User: The target is azurin from the Bacteroidota/Chlorobiota group: MLLASCGGGGGESKKDSSKDEGMKIEQKTQEKAEKDVPETVEITIEGDDQMKFNMKKIEVYEGQTVKLTLKHVGKMTKKAMGHNWVLLAKGVDKAAFGAEAAGMENGIENDHIPADRSEDIIAHTKLLGGGEETTIEFEAPEAGGYDFMCSFPGHYASMNGKFIVKKP

The starting design is a 64-residue minibinder: SEKELRDILKMDDFMKNKYKKLLEELENEEDEEERKNKREMAKAMAQMMKMMEKVMKELEKKLQ

The predicted pose of the binder on its target:
């Protein structure tokens, strides 16, 4: 009796607590609280042939895995209207970063991402031409405000926005 | 490719026209913060035009 109740009690207590009618209500309440801050957030951002992103602000929660998709919804080729998405660390000068990226010797081949700026970049996509898309995954950084931009030459001035990490 | 060259030539013409217009607006802009924003935009356009010029020369060479 003790051996059967110990083994059955352990498995039954977890199974019973998950199966009762009160468990369904508690489960729904727990799931609602957990769904207020899901583990993963999916974001789609578009860049076009007018040098514009379709959004100026992205909001996520600290602790989330961010699954970001960039779509180039234009038709122009990469050499003429390339787009990437670059999330900068706090305090990085967007204009200085953009100027360095624009001046890269093999910019197109290296997605206009300066190799010596890795400490200034939280996440970035590759460079896209019209009709292309790409998805990256990264951990949301510490709560606070960040800048995102396109680093294709000249695009930073019209293709930028705020990446806001909120506390759950 | 010829499409790449056509695209870059179209963008070059577009940017040159917008750059000229921006410089005219800057000359007449009295708000200091807006002047700063327009100067930054002008720098960005100059970077883009410089890049497009290099790409055009490379593409024209390949398409001879």
């Amino acid at each position: 009796m003790l051996l059967a109740s110990c083994g059955g009690g352990g498995g039954e207590s977890k199974k019973d607590s998950s199966k009762d009618e009160g468990m369904k209500i508690e489960q729904k309440t727990q799931e609602k609280a957990e769904k207020d801050v899901p583990e993963t957030v999916e974001i789609t951002i578009e860049g076009d042939d007018q040098m514009k992103f379709n959004m100026k602000k992205i909001e996520v929660y600290e602790g989330q895995t961010v699954k970001l998709t960039l779509k180039h919804v234009g038709k122009m080729t990469k050499k003429a209207m390339g787009h990437n998405w670059v999330l900068l660390a706090k305090g990085v000068d967007k204009a200085a970063f953009g100027a360095e990226a624009a001046g890269m010797e093999n910019g197109i081949e290296n997605d206009h991402i300066p190799a010596d700026r890795s400490e200034d970049i939280i996440a970035h996509t590759k460079l896209l031409g019209g009709g292309e898309e790409t998805t990256i995954e990264f951990e949301a950084p510490e709560a606070g405000g960040y800048d995102f931009m396109c680093s294709f030459p000249g695009h930073y001035a019209s293709m930028n926005g705020k990446f806001i990490v909120k506390k759950p | 490719s010829e499409k790449e060259l056509r695209d870059i030539l179209k963008m070059d013409d577009f940017m040159k026209n917008k750059y000229k217009k921006l410089l005219e607006e800057l000359e007449n802009e009295e708000d200091e913060e807006e002047r700063k924003n327009k100067r930054e935009m002008a720098k960005a356009m100059a970077q883009m035009m410089k890049m497009m010029e290099k790409v055009m020369k490379e593409l024209e060479k390949k398409l001879q």

Where does it sit?

Advisor: Its first helix lies against target Lys75 to Met81. Its second reaches target Met51, Lys79, Ala99, Ala102 and the stretch from Phe152 to Ala157. These structures are computed, not measured, as is every judgment of whether an edit improves, impairs or maintains binding. Each variant is built on and compared with the incumbent, the best design so far.

User: What does K10P do in the first helix?

Advisor: It is predicted to destabilize the complex severely. Binder Lys10 only grazes target Met76, yet the variant has no reliable pose. Proline lacks a backbone amide hydrogen and probably disrupts the helix.

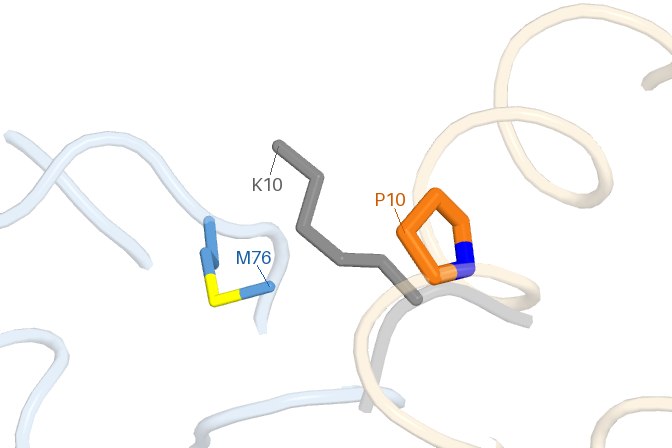
K10P laid onto the earlier pose near target Met76, with the old side chain gray, the new one orange and target residues blue. Only one of the repeated predictions is pictured each time, with dashes for its possible hydrogen bonds; a bond that most other predictions lack is treated as absent in the text.

User: And D7E?

Advisor: Predicted affinity decreases sharply. Binder Asp7 rests against target Met76 and hydrogen-bonds to both the backbone and side chain of Thr77. Glutamate keeps the charge but adds a methylene, which may misalign those bonds in this design; no dependable pose shows whether it does.

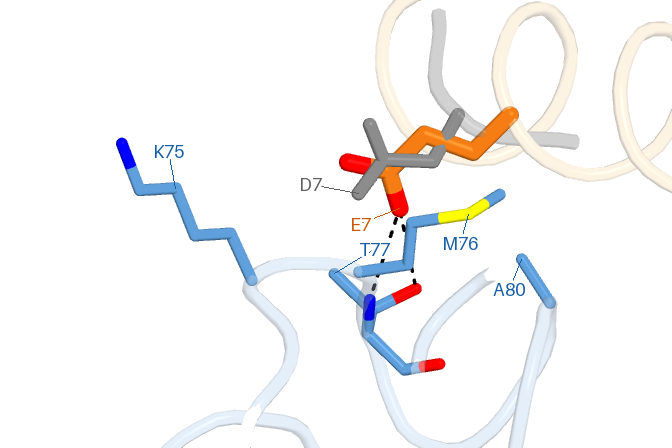
D7E with target Lys75, Met76, Thr77 and Ala80.

User: What about D7E with E32S?

Advisor: The pair is predicted to be very harmful, again without a trustworthy pose. Binder Glu32, in the second helix, has no lasting target contact, and serine there does not offset D7E.

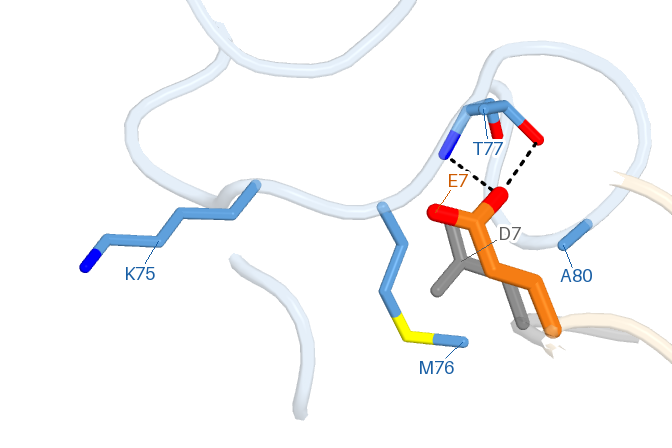
D7E, from the variant with E32S, beside target Lys75, Met76, Thr77 and Ala80.

User: How do K3E and M41E fare together?

Advisor: The modelled interaction gets weaker, and the pose becomes uncertain. Binder Lys3 touches target Thr77 and hydrogen-bonds to the Lys75 backbone, while binder Met41 lies against Ala157. One edit reverses a charge and the other charges a nonpolar contact, so either could be responsible.

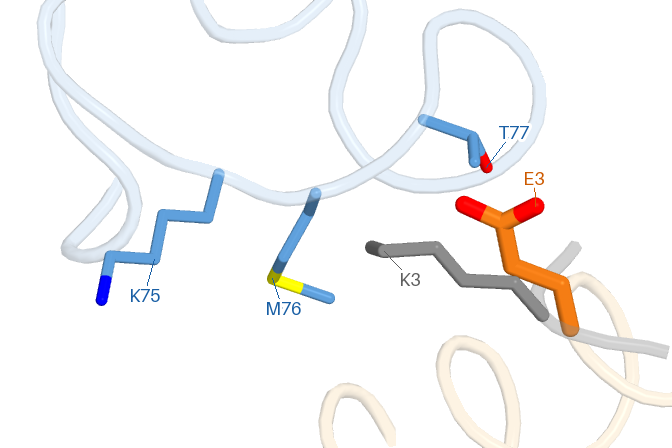
K3E with target Lys75, Met76 and Thr77.

User: What happens with Q47E?

Advisor: It is predicted to weaken binding, leaving no convincing pose. Binder Gln47, in the second helix, lies over target Ala99 and Ala102. Glutamate is similar in shape, but those methyl groups probably offer nothing to compensate its charge.

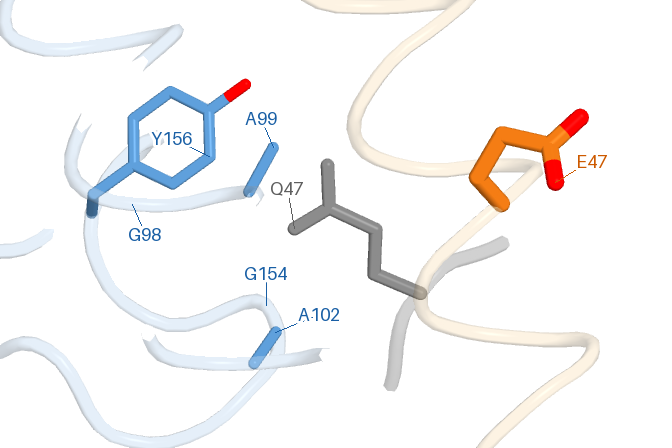
Q47E with target Gly98, Ala99, Ala102, Gly154 and Tyr156.

User: And D7F with M11I?

Advisor: Predicted affinity falls steeply, with no reliable placement. Phenylalanine cannot make binder Asp7's hydrogen bonds to target Thr77, and branched isoleucine may fit target Met76 and Met81 less well than flexible Met11. Their effects cannot be separated.

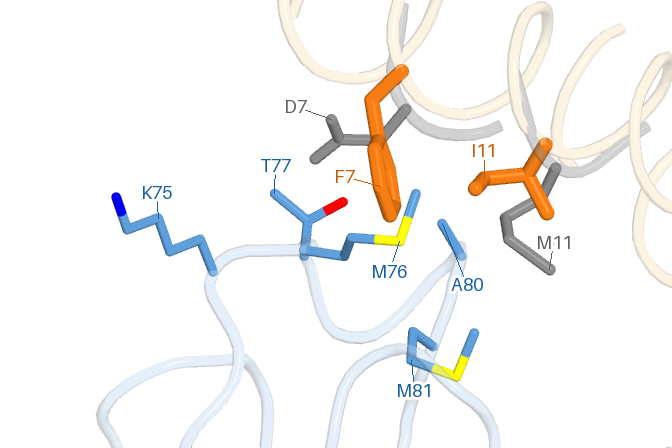
D7F and M11I laid onto the earlier pose, with target Lys75, Met76, Thr77, Ala80 and Met81.

User: What does K3M do?

Advisor: This edit is predicted to be harmful. Methionine keeps a long chain but lacks the amino group that can bond to the target Lys75 backbone. Losing that group or its charge may matter, though the pose is too uncertain to tell.

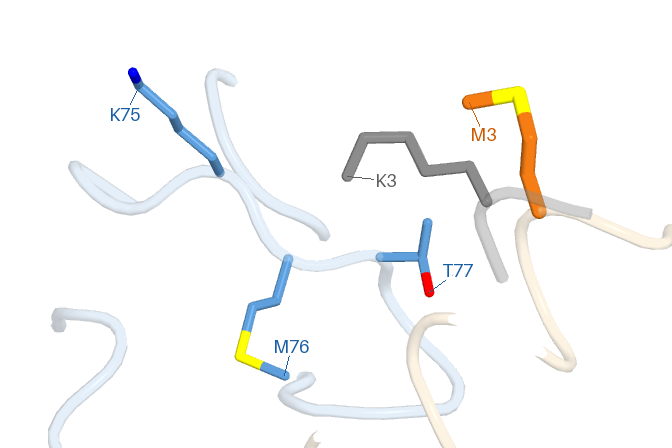
K3M with target Lys75, Met76 and Thr77.

User: How about E40K in the second helix?

Advisor: It is predicted to destabilize the complex. Binder Glu40 hydrogen-bonds to target Tyr156, and lysine's charged tip cannot accept such a bond. That is a plausible cause, although the variant has no dependable pose.

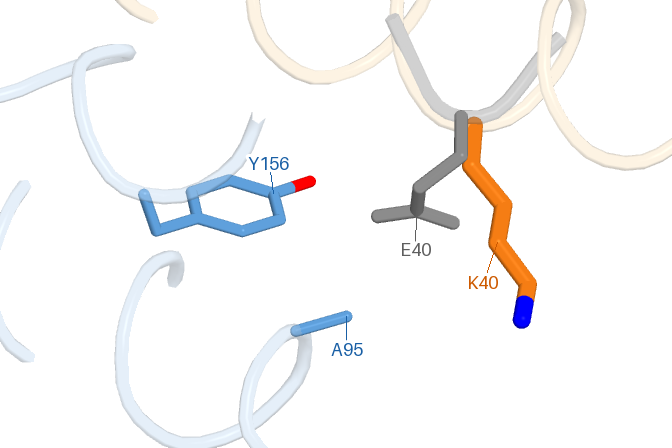
E40K laid onto the earlier pose, with target Ala95 and Tyr156.

User: And M11F with A44L?

Advisor: The modelled interaction gets much weaker, and the pose is unreliable. Binder Met11 nestles against target Met76 and Met81, and binder Ala44 against Gly154 and Tyr156. Both edits add bulk, so crowding at either place is possible.

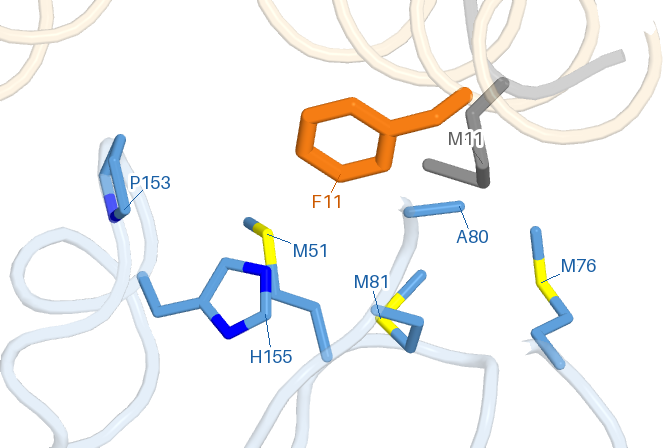
M11F with target Met51, Met76, Ala80, Met81, Pro153 and His155.

User: What about Q47H?

Advisor: Predicted affinity decreases. A polar ring replaces the flexible amide over target Ala99 and Ala102, but with no trustworthy pose, the contacts don't explain the loss.

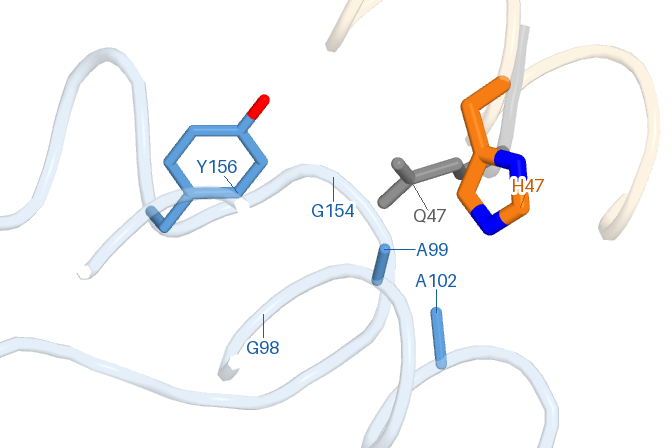
Q47H with target Gly98, Ala99, Ala102, Gly154 and Tyr156.

User: How does A44V fare?

Advisor: It is predicted to weaken binding greatly, with no credible pose. Binder Ala44 sits against target Gly154 and Tyr156. Since glycine lets a helix approach closely, there is probably little room beyond a methyl group, which also fits the variant containing A44L.

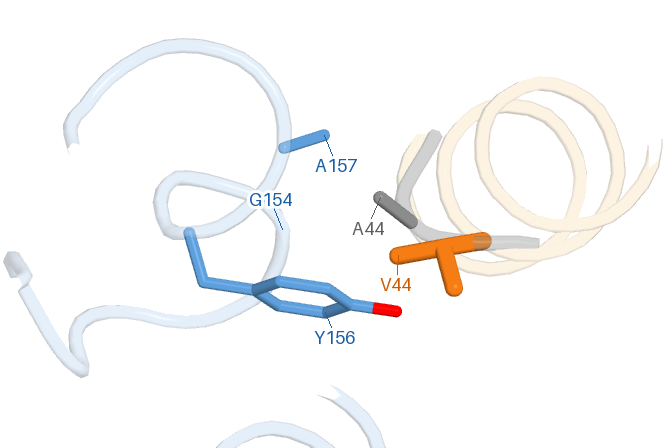
A44V with target Gly154, Tyr156 and Ala157.

User: What happens with D7E and M52Y?

Advisor: Together they are predicted to stabilize the complex greatly, and this variant becomes the incumbent. Binder Met52, in the second helix, has no persistent target contact, whereas Tyr52 rests on target Ala80 and hydrogen-bonds to its backbone. Glu7 keeps Asp7's contacts and also lies against Thr77.

Elsewhere, binder Ile8 gains contact with target Lys79, and binder Gln47 and Lys54 bond to the backbones of Gly154 and Glu105, respectively. Gln47 leaves Ala99, and Lys3 loses its bond to Lys75, so that bond appears dispensable here. Given D7E's earlier results, Tyr52 seems to supply an anchor that makes glutamate workable, but M52Y is not tested alone.

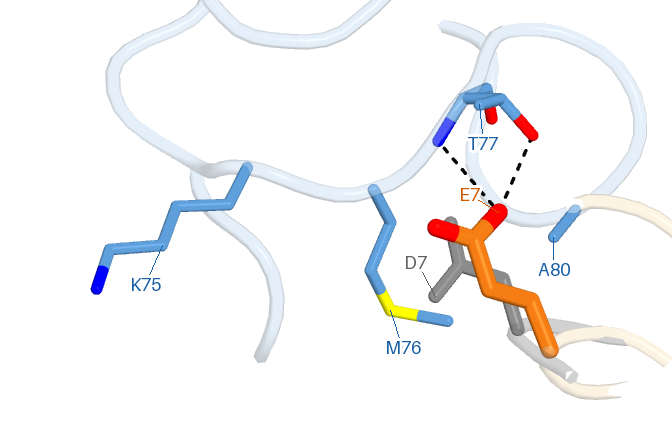
D7E, from the variant with M52Y, beside target Lys75, Met76, Thr77 and Ala80.

User: And I8V in the first helix?

Advisor: Predicted affinity increases, so V8 joins Glu7 and Tyr52 in the incumbent. Valine is one carbon smaller and touches the same target residues, Lys79 and Ala80. The fit may be easier, but the contacts don't account for the gain.

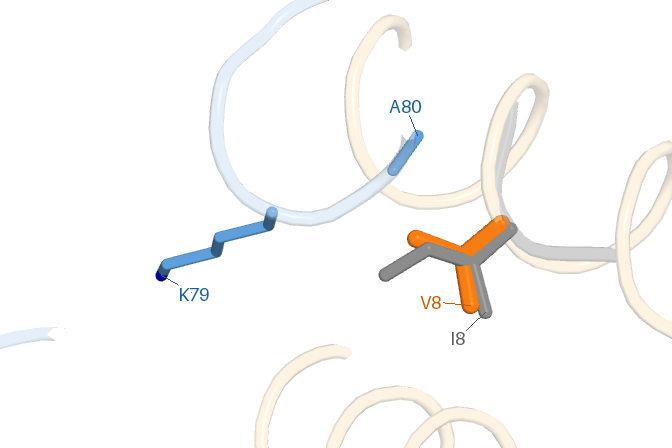
I8V with target Lys79 and Ala80.

User: What does E40R do?

Advisor: The edit is predicted to be harmful. Binder Glu40 lies against target Tyr156 and hydrogen-bonds to it, while arginine only brushes it. Binder Met41 also loses Ala157, and Gln47 its bond to Gly154, though binder Lys62 moves clear of the like-charged Lys79. Together with E40K, this suggests Tyr156 prefers an acceptor.

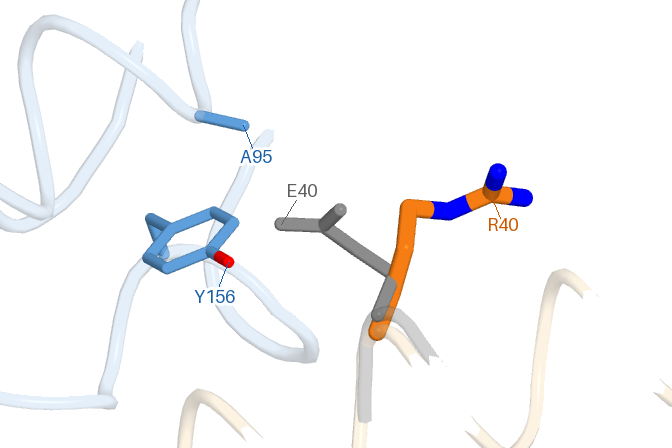
E40R with target Ala95 and Tyr156.

User: How about M51Y in the binder's second helix?

Advisor: It is predicted to strengthen binding and is carried into the incumbent. Tyrosine keeps methionine's contacts with target Phe152 and Pro153, and also lies against Lys79 and hydrogen-bonds to its backbone. These additions apparently outweigh losing binder Val55's contact with Lys79 and Gln47's bond to Gly154.

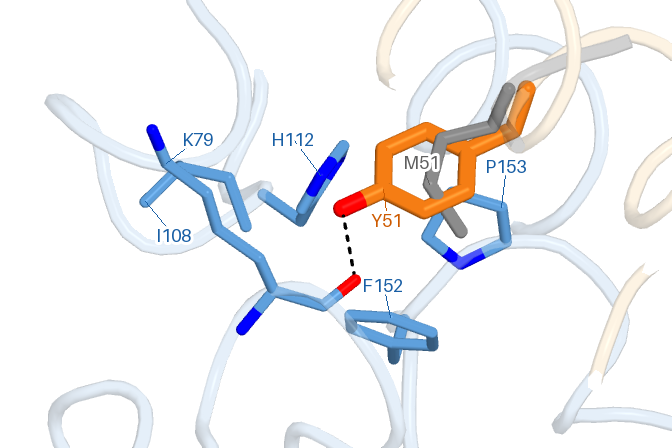
M51Y with target Lys79, Ile108, His112, Phe152 and Pro153.

User: And Q47F?

Advisor: Predicted affinity is essentially unchanged, so the incumbent stays. Phenylalanine covers target Ala99 and Ala102 as glutamine does and also reaches Tyr156. This patch seems to tolerate a nonpolar ring without rewarding it, although the surrounding design differs from that used for Q47E and Q47H.

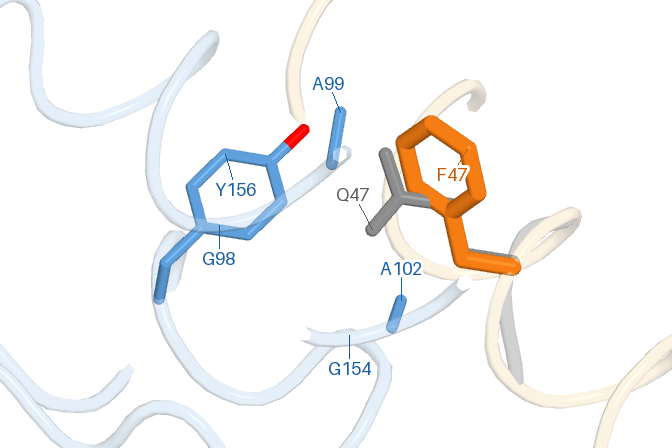
Q47F with target Gly98, Ala99, Ala102, Gly154 and Tyr156.

User: Which design comes out best?

Advisor: The one carrying D7E, I8V, M51Y and M52Y, which has a confidently modelled interface and is predicted to bind far better than the start: SEKELREVLKMDDFMKNKYKKLLEELENEEDEEERKNKREMAKAMAQMMKYYEKVMKELEKKLQ

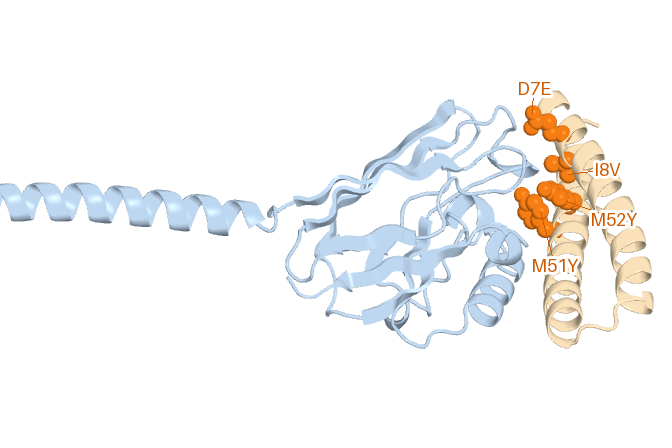
The final complex, with the target pale blue, the binder pale orange and side chains that differ from the start as orange spheres.

User: What does this target want from a binder?

Advisor: The predictions favor tyrosines at binder positions 51 and 52, combining ring packing with hydrogen bonds to the backbone of target Lys79 and Ala80. They favor an acidic residue at 7 for target Thr77, with glutamate faring well only alongside Tyr52, and valine at 8 against Ala80. Binder position 40 suits an acceptor for target Tyr156, position 44 a side chain as small as alanine, and position 47 glutamine or phenylalanine.

Binder Met11, Met41 and Met48 supply nonpolar contact with target Met76 and Met81, Ala157, and Met51 and His155, respectively, though none is changed on its own. The predictions disfavor proline at binder position 10, replacing Lys3 in the starting design, positive charge at 40, added bulk at 44, and glutamate or histidine at 47.